# A nanobody against a YcfA family protein

The starting design is a nanobody (VHH), numbered sequentially along its chain, and its target is a YcfA family protein from an Anaerolineae bacterium.

Target sequence: MRWKNIKARDLQILIGKLDLKDGKNRSAPHRKYWYYLDGKKHHRITLPNIHGGSGSISTGFLQKIRNQLSVTNPQFIDLINCPLSAKEYEKIIRNK

Starting nanobody: QVQLQESGGGLVQAGSSLRLACAATGSISSLNHIGWYRQAPGKQRGMVAIIARDGDTYYADSVKGRFTISRDNAKNTVYLQMNSLKPEDTATYYCHARYVRYYGDGYDIYDYWGQGTQVTVSS

Predicted starting complex, target first:
């Protein structure tokens, strides 16, 4: 699947939507976050560092993020663009 | 086409409140989401708050509990209530809207930006 016009700042929506918590790895070129389920760390998500001038994200990096989120390509687009809710994402994770 | 115009910015002291408004010229009810981004000098534009078509709201961690986004579809307007303002909130605040048009198994993304309104919080 080709992803059009998805930028690093668009992925900031995921941090707020999924209530992701910073994994405190400050030396890495990317930021690592934890998705929490029932108050416990469930899985990690690696997001691009959005400081500086970069506006684009490689297809390979987008594929990595989608894999870590454990969603299909259409679900990934809907998660970023807000048709797929945080509660719906939780259901996807619980059904794994 | 959607056109967005921000208002309500200003110079205030730390601890103060401001309410930003974003008036749209097109219907906002069909947008995938609409909300607020901010940019301080030398920094990238970052998400502050968004409201999705279904009414769900999402916030950056730095503003949770202090800022509230709301939408009035009848007035075609989105508001950002900013309480307990800090010097770190100083930025140009931009209204942003996104519409996604699907074609079979493809899509196009349409982004709309306002001109920005300045918020300056003095210590």
């Amino acid at each position: 699947m080709r992803w059009k016009n998805i930028k690093a700042r668009d992925l900031q929506i995921l941090i707020g939507k999924l209530d992701l918590k910073d994994g405190k790895n400050r030396s890495a070129p990317h930021r690592k976050y934890w998705y929490y389920l029932d108050g416990k760390k469930h899985h990690r998500i690696t997001l691009p560092n959005i400081h500086g001038g970069s506006g684009s994200i490689s297809t390979g990096f987008l594929q990595k993020i989608r894999n870590q989120l454990s969603v299909t390509n259409p679900q990934f687009i809907d998660l970023i663009n807000c048709p797929l809710s945080a509660k719906e994402y939780e259901k996807i994770i619980r059904n794994k | 086409q959607v056109q967005l115009q921000e208002s309500g910015g200003g110079l205030v002291q730390a601890g103060s409140s401001l309410r930003l408004a974003c008036a749209a010229t097109g219907s906002i009810s069909s947008l995938n989401h609409i909300g607020w981004y901010r940019q301080a000098p030398g920094k990238q534009r970052g998400m502050v708050a968004i409201i999705a078509r279904d009414g769900d709201t999402y916030y950056a961690d730095s503003v949770k509990g202090r800022f509230t986004i709301s939408r009035d579809n009848a007035k075609n307007t989105v508001y950002l209530q900013m309480n307990s303002l800090k010097p770190e909130d100083t930025a140009t605040y931009y209204c942003h809207a996104r519409y996604v048009r699907y074609y079979g198994d493809g899509y196009d993304i349409y982004d709309y930006w306002g001109q920005g309104t300045q918020v300056t919080v003095s210590s």

The nanobody's CDR2 lies against the target helix bearing Ile13 and Lys17, CDR1 meets the target's Asn81 and Cys82, and CDR3 reaches the target's N-terminal loop and the helix bearing Ile77 and Asp78. Framework residues add contacts around the target's Gln12, Asp19 and His51.

All structures and outcomes here come from computer prediction, with no laboratory measurement. Each trial makes one mutation in the incumbent, the best design so far, and is judged against it.

## CDR1 and CDR2 against the target's helices

The first trial puts asparagine in place of the binder's Ile50, which rests against the target's Ile13. Predicted affinity falls sharply, and the variant has no reliable placement on the target. A polar amide is probably a poor partner for isoleucine's hydrocarbon side chain.

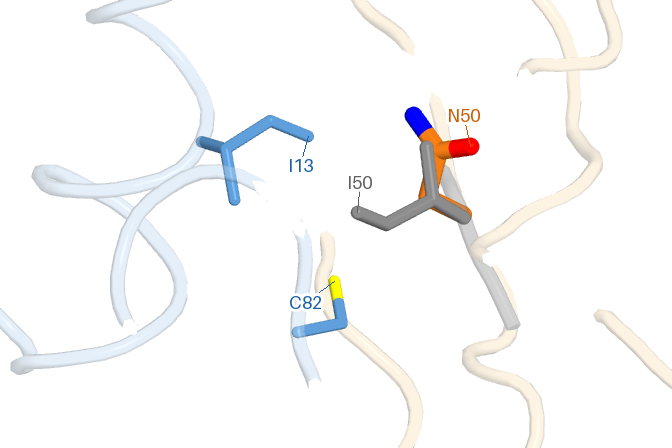
Asparagine in place of Ile50 near the target's Ile13 and Cys82, with the old side chain gray, the new one orange and target residues blue. Dashes in these pictures mark polar contacts in a single prediction; the text goes by what most predictions agree on, which may be fewer bonds.

Next comes glutamine in place of the binder's Tyr58, which lies over the target's Gly16 and Lys17. This is predicted to destabilize the complex severely, leaving its arrangement uncertain. Glycine exposes a flat patch of helix, which a ring may cover better than a flexible chain.

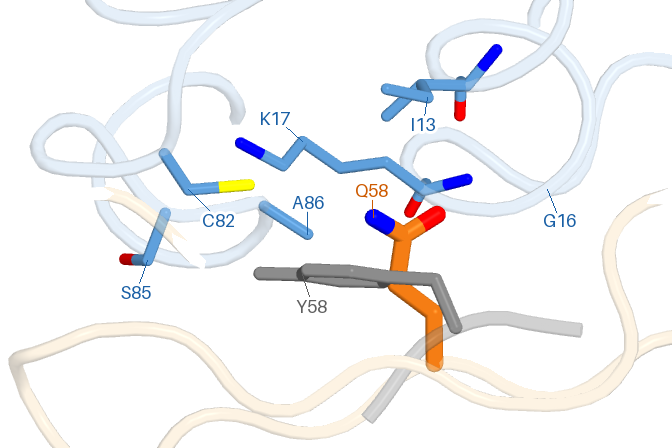
Glutamine in place of Tyr58, with the target's Ile13, Gly16 and Lys17.

Lysine goes in place of the binder's Asn32, which only grazes the target's Asn81, Cys82 and Pro83. The variant is expected to be a far weaker binder. No dependable structure emerges, and the original light contacts do not explain so large a loss.

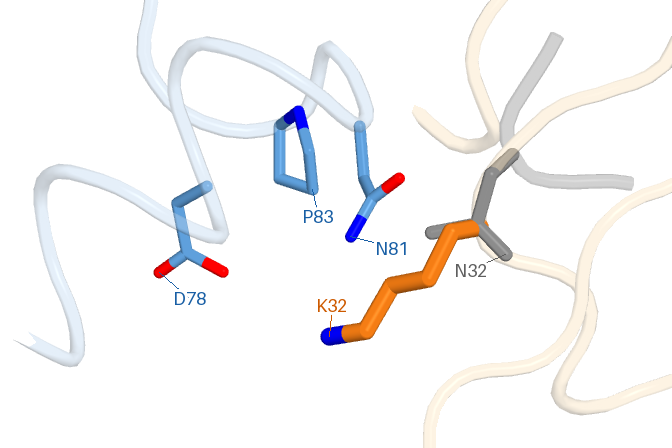
Lysine in place of Asn32, near the target's Asp78, Asn81 and Pro83.

Glycine in place of the binder's His33 removes a ring that sits against the target's Asn81 and Cys82. The design greatly underperforms in silico and cannot be placed with confidence. Lost surface contact and a looser CDR1 backbone are both plausible causes.

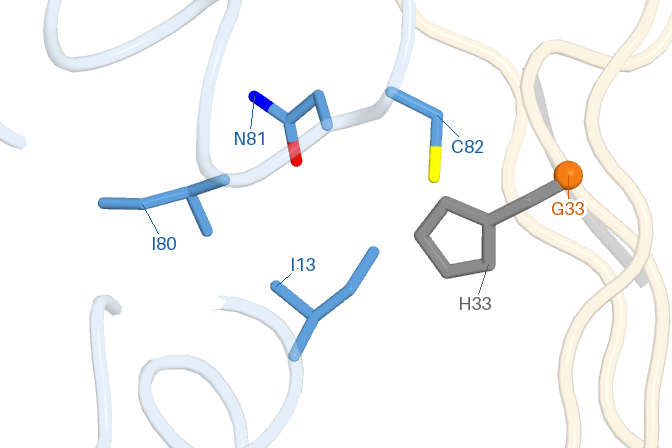
Glycine in place of His33, with the target's Ile80, Asn81 and Cys82.

The next trial puts glycine in place of the binder's Tyr59, which brushes the target's Gly16. Predicted affinity is about unchanged. Glycine keeps that faint contact, while the binder's His33 and Tyr102 settle against the target's Ile13 and Ile77, respectively. This ring seems to contribute little, and the starting design remains the incumbent.

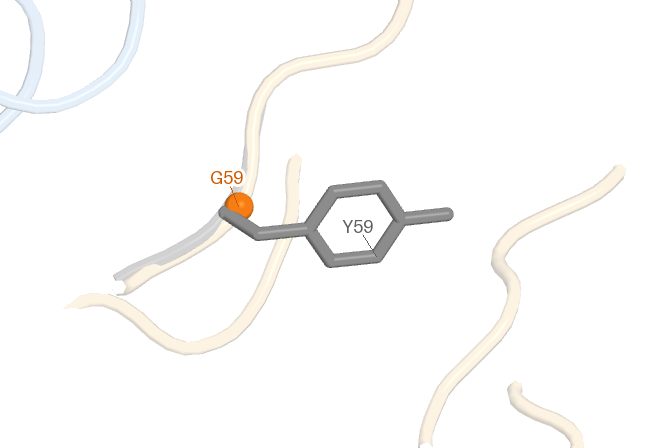
Glycine in place of Tyr59, with no target residue close enough to draw.

Glutamate in place of the binder's Tyr58 brings a negative charge to the position covering the target's Gly16 and Lys17. It is predicted to weaken binding drastically, and no trustworthy pose results. Any attraction to the lysine apparently cannot make up for the ring.

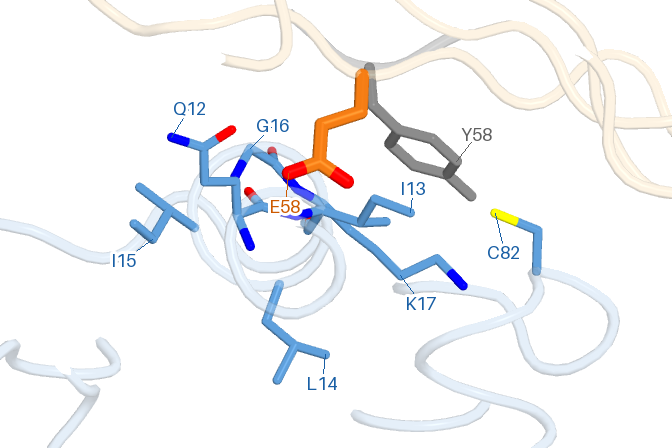
Glutamate in place of Tyr58, laid onto the earlier pose beside the target's Gly16 and Lys17.

## CDR3 along the N-terminal loop and Asp78

Threonine goes in place of the binder's Ile109, which only skims the target's Lys4, Asn5 and Asn81. Predicted affinity rises, and this design becomes the incumbent. Thr109 hydrogen-bonds to the target's Asn5, and the binder's Tyr107 gains contact with the target's Trp3. A hydroxyl likely suits these polar surroundings better than a purely hydrocarbon side chain.

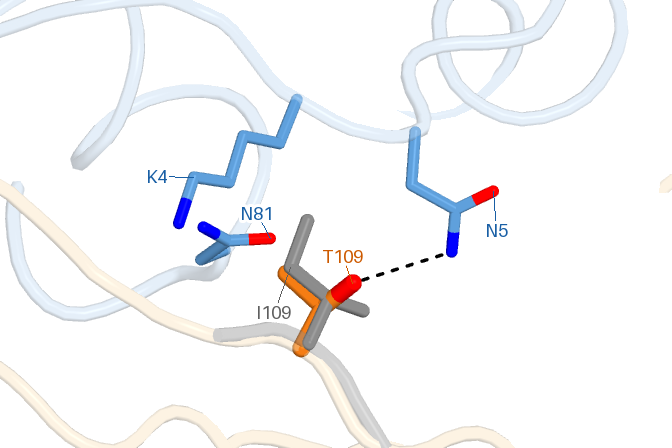
Threonine in place of Ile109, with the target's Lys4, Asn5 and Asn81.

The binder's Tyr102 now touches the target's Met1 and hydrogen-bonds to its Asp78. With arginine in its place, the design performs about equally in silico and is not kept. Arg102 retains the Met1 contact and forms a salt bridge with Asp78, perhaps an even trade, since exposed charge pairs compete with water.

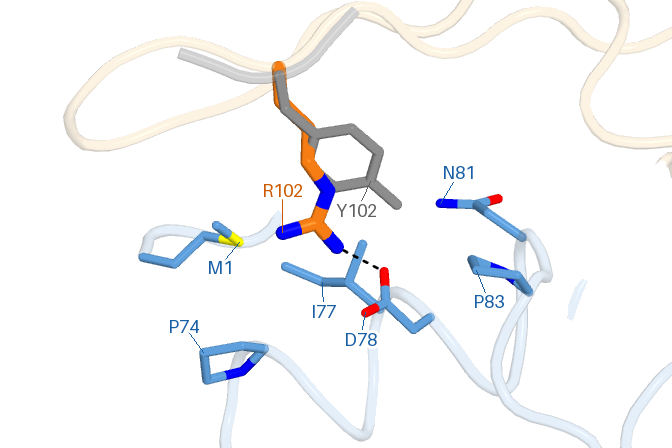
Arginine in place of Tyr102, with the target's Met1 and Asp78.

Histidine in place of the same Tyr102 offers a smaller ring to the target's Met1 and Asp78. The variant is expected to be a weaker binder. His102 still bonds to Asp78 but leans on the target's Ile77 instead of Met1, and the binder's Asn32 gains a hydrogen bond to the target's Cys82 backbone. These contacts do not readily explain the decline.

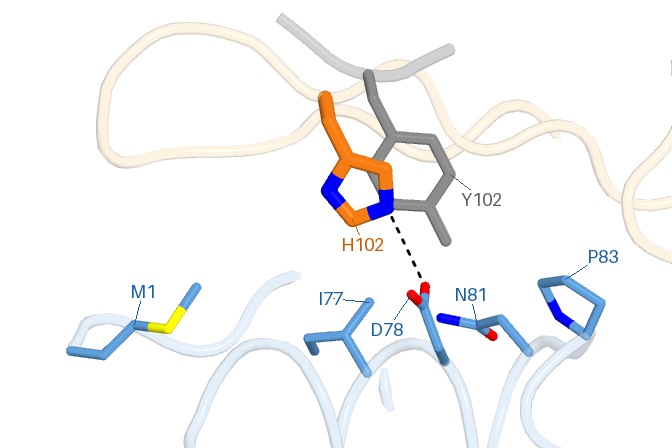
Histidine in place of Tyr102, with the target's Met1, Ile77 and Asp78.

Serine goes in place of the binder's Tyr107, which nestles among the target's Met1, Trp3, Lys4 and Ile77 and shares backbone hydrogen bonds with Lys4. The mutation is predicted to destabilize the complex. Ser107 keeps only a glancing contact with Ile77. The backbone bonds vanish too, suggesting that the ring helps hold the loops together.

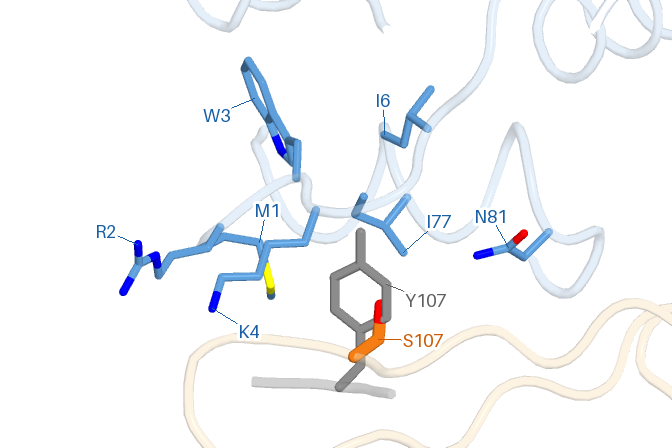
Serine in place of Tyr107, with the target's Met1, Trp3, Lys4 and Ile77.

## Around Lys17, Asp10 and Asn81

Leucine takes the place of the binder's Tyr58, which in the incumbent leans on the target's Lys17. Predicted affinity falls steeply, and the pose becomes unreliable. Neutral polar, acidic and aliphatic replacements all fare badly here, which points to a need for tyrosine's flat ring, possibly with its hydroxyl.

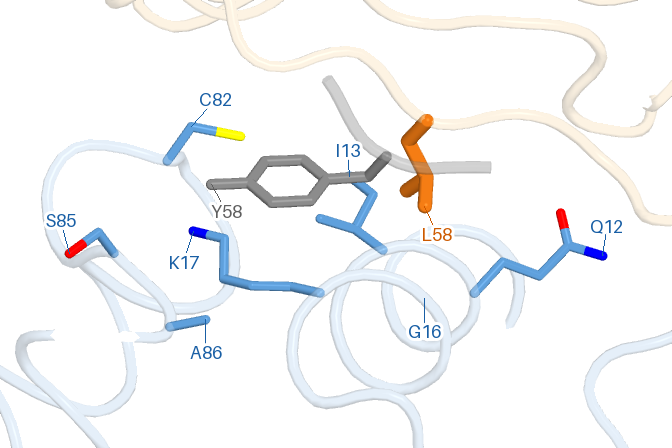
Leucine in place of Tyr58, with the target's Ile13, Gly16 and Lys17.

Alanine in place of the binder's Arg98 removes a side chain that forms a salt bridge with the target's Asp10 and a hydrogen bond with its Asn81. This is predicted to weaken binding greatly, and the complex is no longer modelled with confidence. Arginine probably anchors the interface by linking the two helices, which a methyl group cannot do.

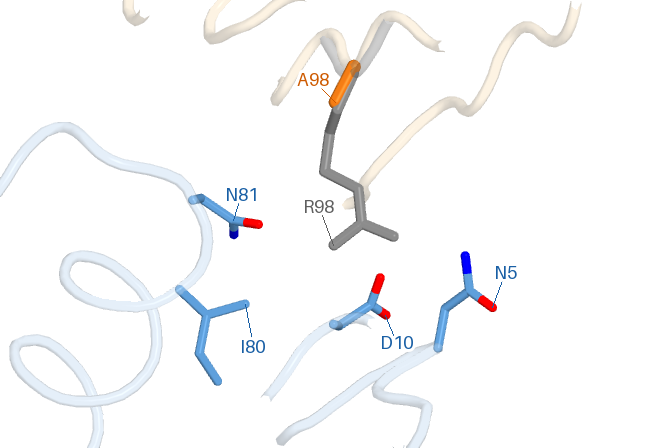
Alanine in place of Arg98, laid onto the earlier pose near the target's Asp10 and Asn81.

The next trial puts lysine in place of the binder's His33, against the target's Asn81 and Cys82. It outperforms the incumbent in silico and replaces it, with Thr109 retained. Lys33 keeps those contacts and hydrogen-bonds to the backbone of the target's Ile80. The binder's Asn32 also bonds to the Cys82 backbone, while its Met47 and Tyr58 close onto the target's Ile13. Lysine plausibly supplies the surface glycine lacks, plus an amine suited to the carbonyls at a helix end.

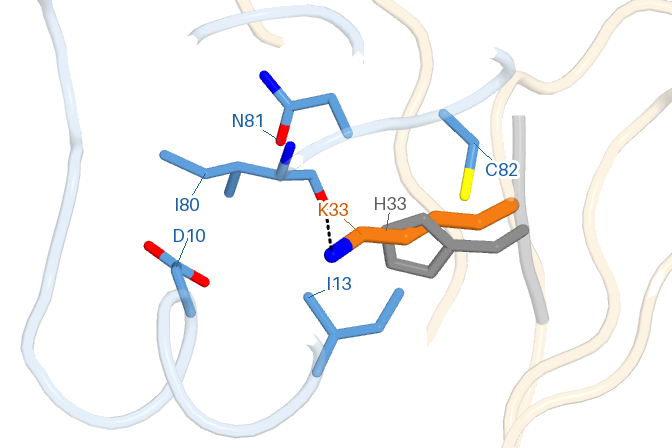
Lysine in place of His33, with the target's Ile80, Asn81 and Cys82.

## The patches at Ile77 and Cys82

Valine goes in place of the binder's Tyr102, which now contacts the target's Ile77 and bonds to its Asp78. Predicted affinity holds roughly steady, so the incumbent stays. Val102 merely brushes the target's Met1, suggesting that the Asp78 bond is dispensable.

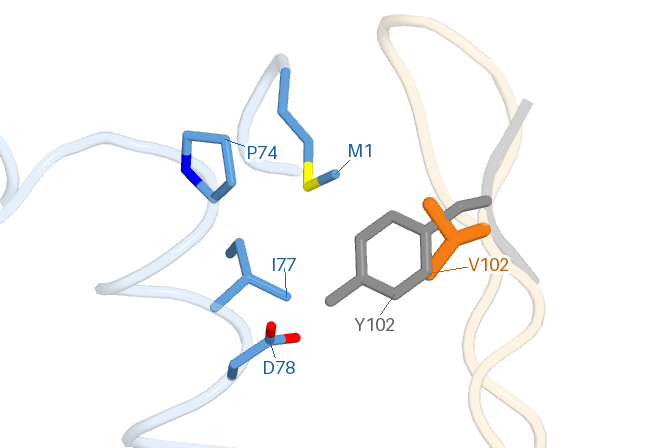
Valine in place of Tyr102, with the target's Met1, Ile77 and Asp78.

Leucine in place of the binder's Ala52 enlarges a side chain that sits against the target's Cys82. The result is expected to be a much weaker binder, with no credible pose. There is probably too little room for the extra bulk.

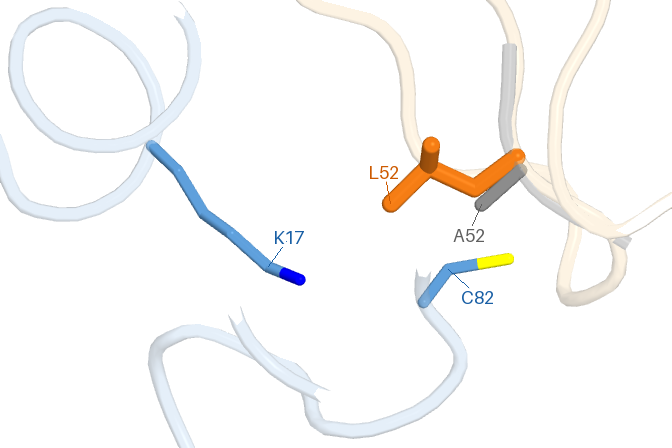
Leucine in place of Ala52, with the target's Lys17 and Cys82.

Then comes tryptophan in place of the binder's Tyr102, the residue contacting the target's Ile77 and Asp78. The mutation is predicted to stabilize the complex and joins Lys33 and Thr109 in the new incumbent. Trp102 gives up the Asp78 bond and spreads across the target's Met1, Pro74 and Ile77, while the binder's Arg98 gains a bond to the target's Asn5 backbone. The broad indole likely covers this nonpolar patch more fully than tyrosine, arginine, histidine or valine.

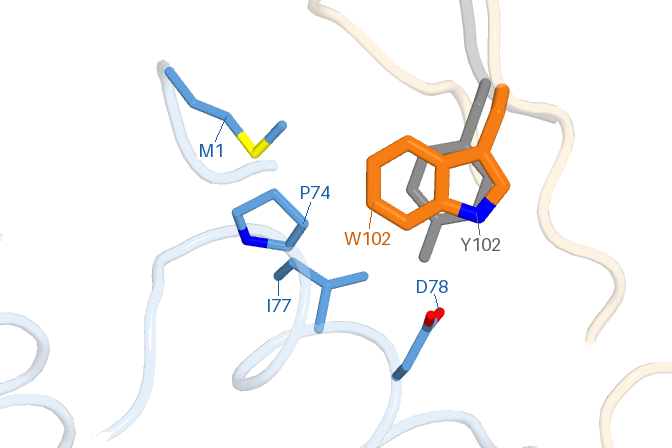
Tryptophan in place of Tyr102, with the target's Met1, Pro74 and Ile77.

## Beside Lys4 and Asn5

Glutamate goes in place of the binder's Asp108, which forms a salt bridge with the target's Lys4. Predicted affinity hardly moves, and aspartate stays. Glu108 only grazes Lys4, and the binder's Arg98 and Tyr107 each lose a backbone-mediated bond to the target's loop. The salt bridge may matter little.

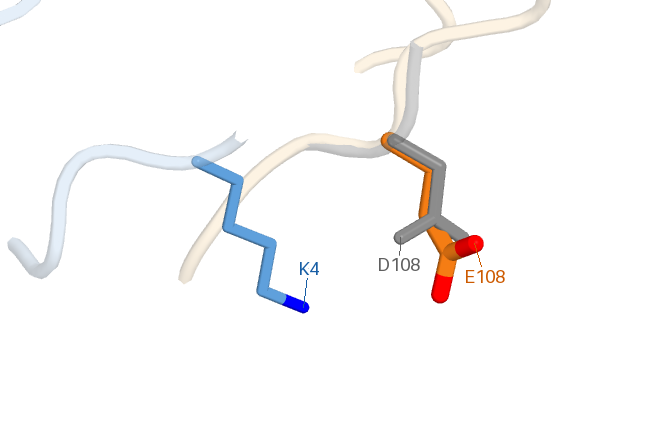
Glutamate in place of Asp108, beside the target's Lys4.

Arginine goes in place of the binder's Thr109, which hydrogen-bonds to the target's Asn5. The variant is expected to bind about as well and is not adopted. Arg109 bonds to the backbone of the target's Lys4 and Asn5 and pairs with its Asp10, but the binder's Arg98, Tyr103 and Tyr107 lose hydrogen bonds to that loop. Gains and losses appear to cancel.

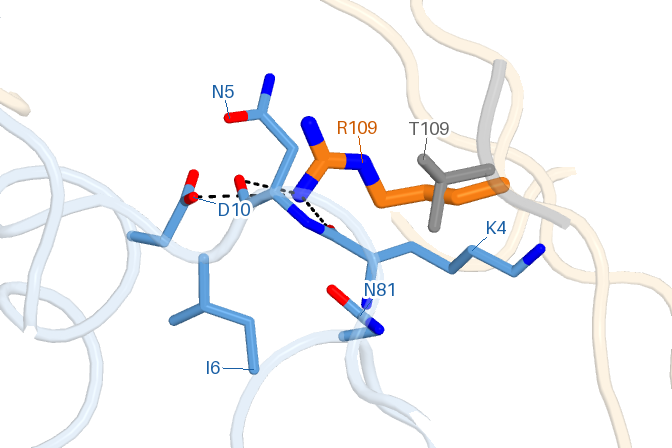
Arginine in place of Thr109, with the target's Lys4, Asn5 and Asp10.

## What the target asks of a binder

The best design carries Lys33, Trp102 and Thr109. It far outperforms the starting design in silico, and its interface is modelled with confidence.

Final nanobody: QVQLQESGGGLVQAGSSLRLACAATGSISSLNKIGWYRQAPGKQRGMVAIIARDGDTYYADSVKGRFTISRDNAKNTVYLQMNSLKPEDTATYYCHARYVRWYGDGYDTYDYWGQGTQVTVSS

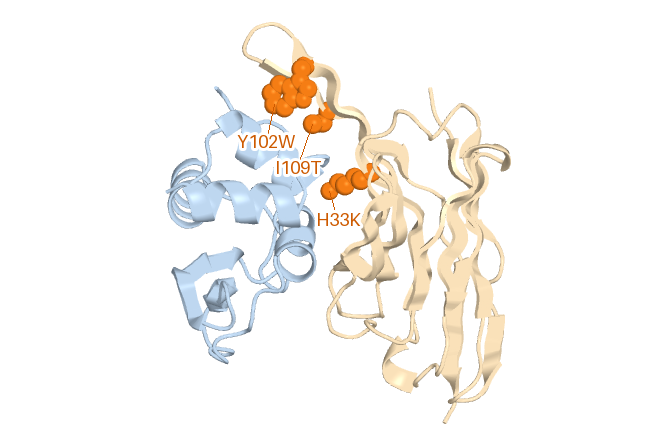
The final complex, with the target pale blue, the binder pale orange and the side chains that differ from the start as orange spheres.

The predictions favor a binder with nonpolar Ile50 against the target's Ile13, aromatic Tyr58 over its Lys17, small Ala52 beside its Cys82, and Arg98 linking its Asp10 and Asn81. In CDR1 they favor asparagine at 32 and lysine at 33, both bonding to target backbone. In CDR3 they favor large aromatics at 102 and 107, covering the surface around the target's Met1 and Ile77, and a hydrogen-bonding side chain at 109 facing its Asn5.

Binder positions 59 and 108 tolerate the replacements tried, and new salt bridges from 102 or 109 bring no predicted gain. The predictions argue against a polar amide at 50, bulk at 52, lysine at 32, histidine at 102, losing the ring at 58 or 107, and cutting back the side chain at 33 or 98.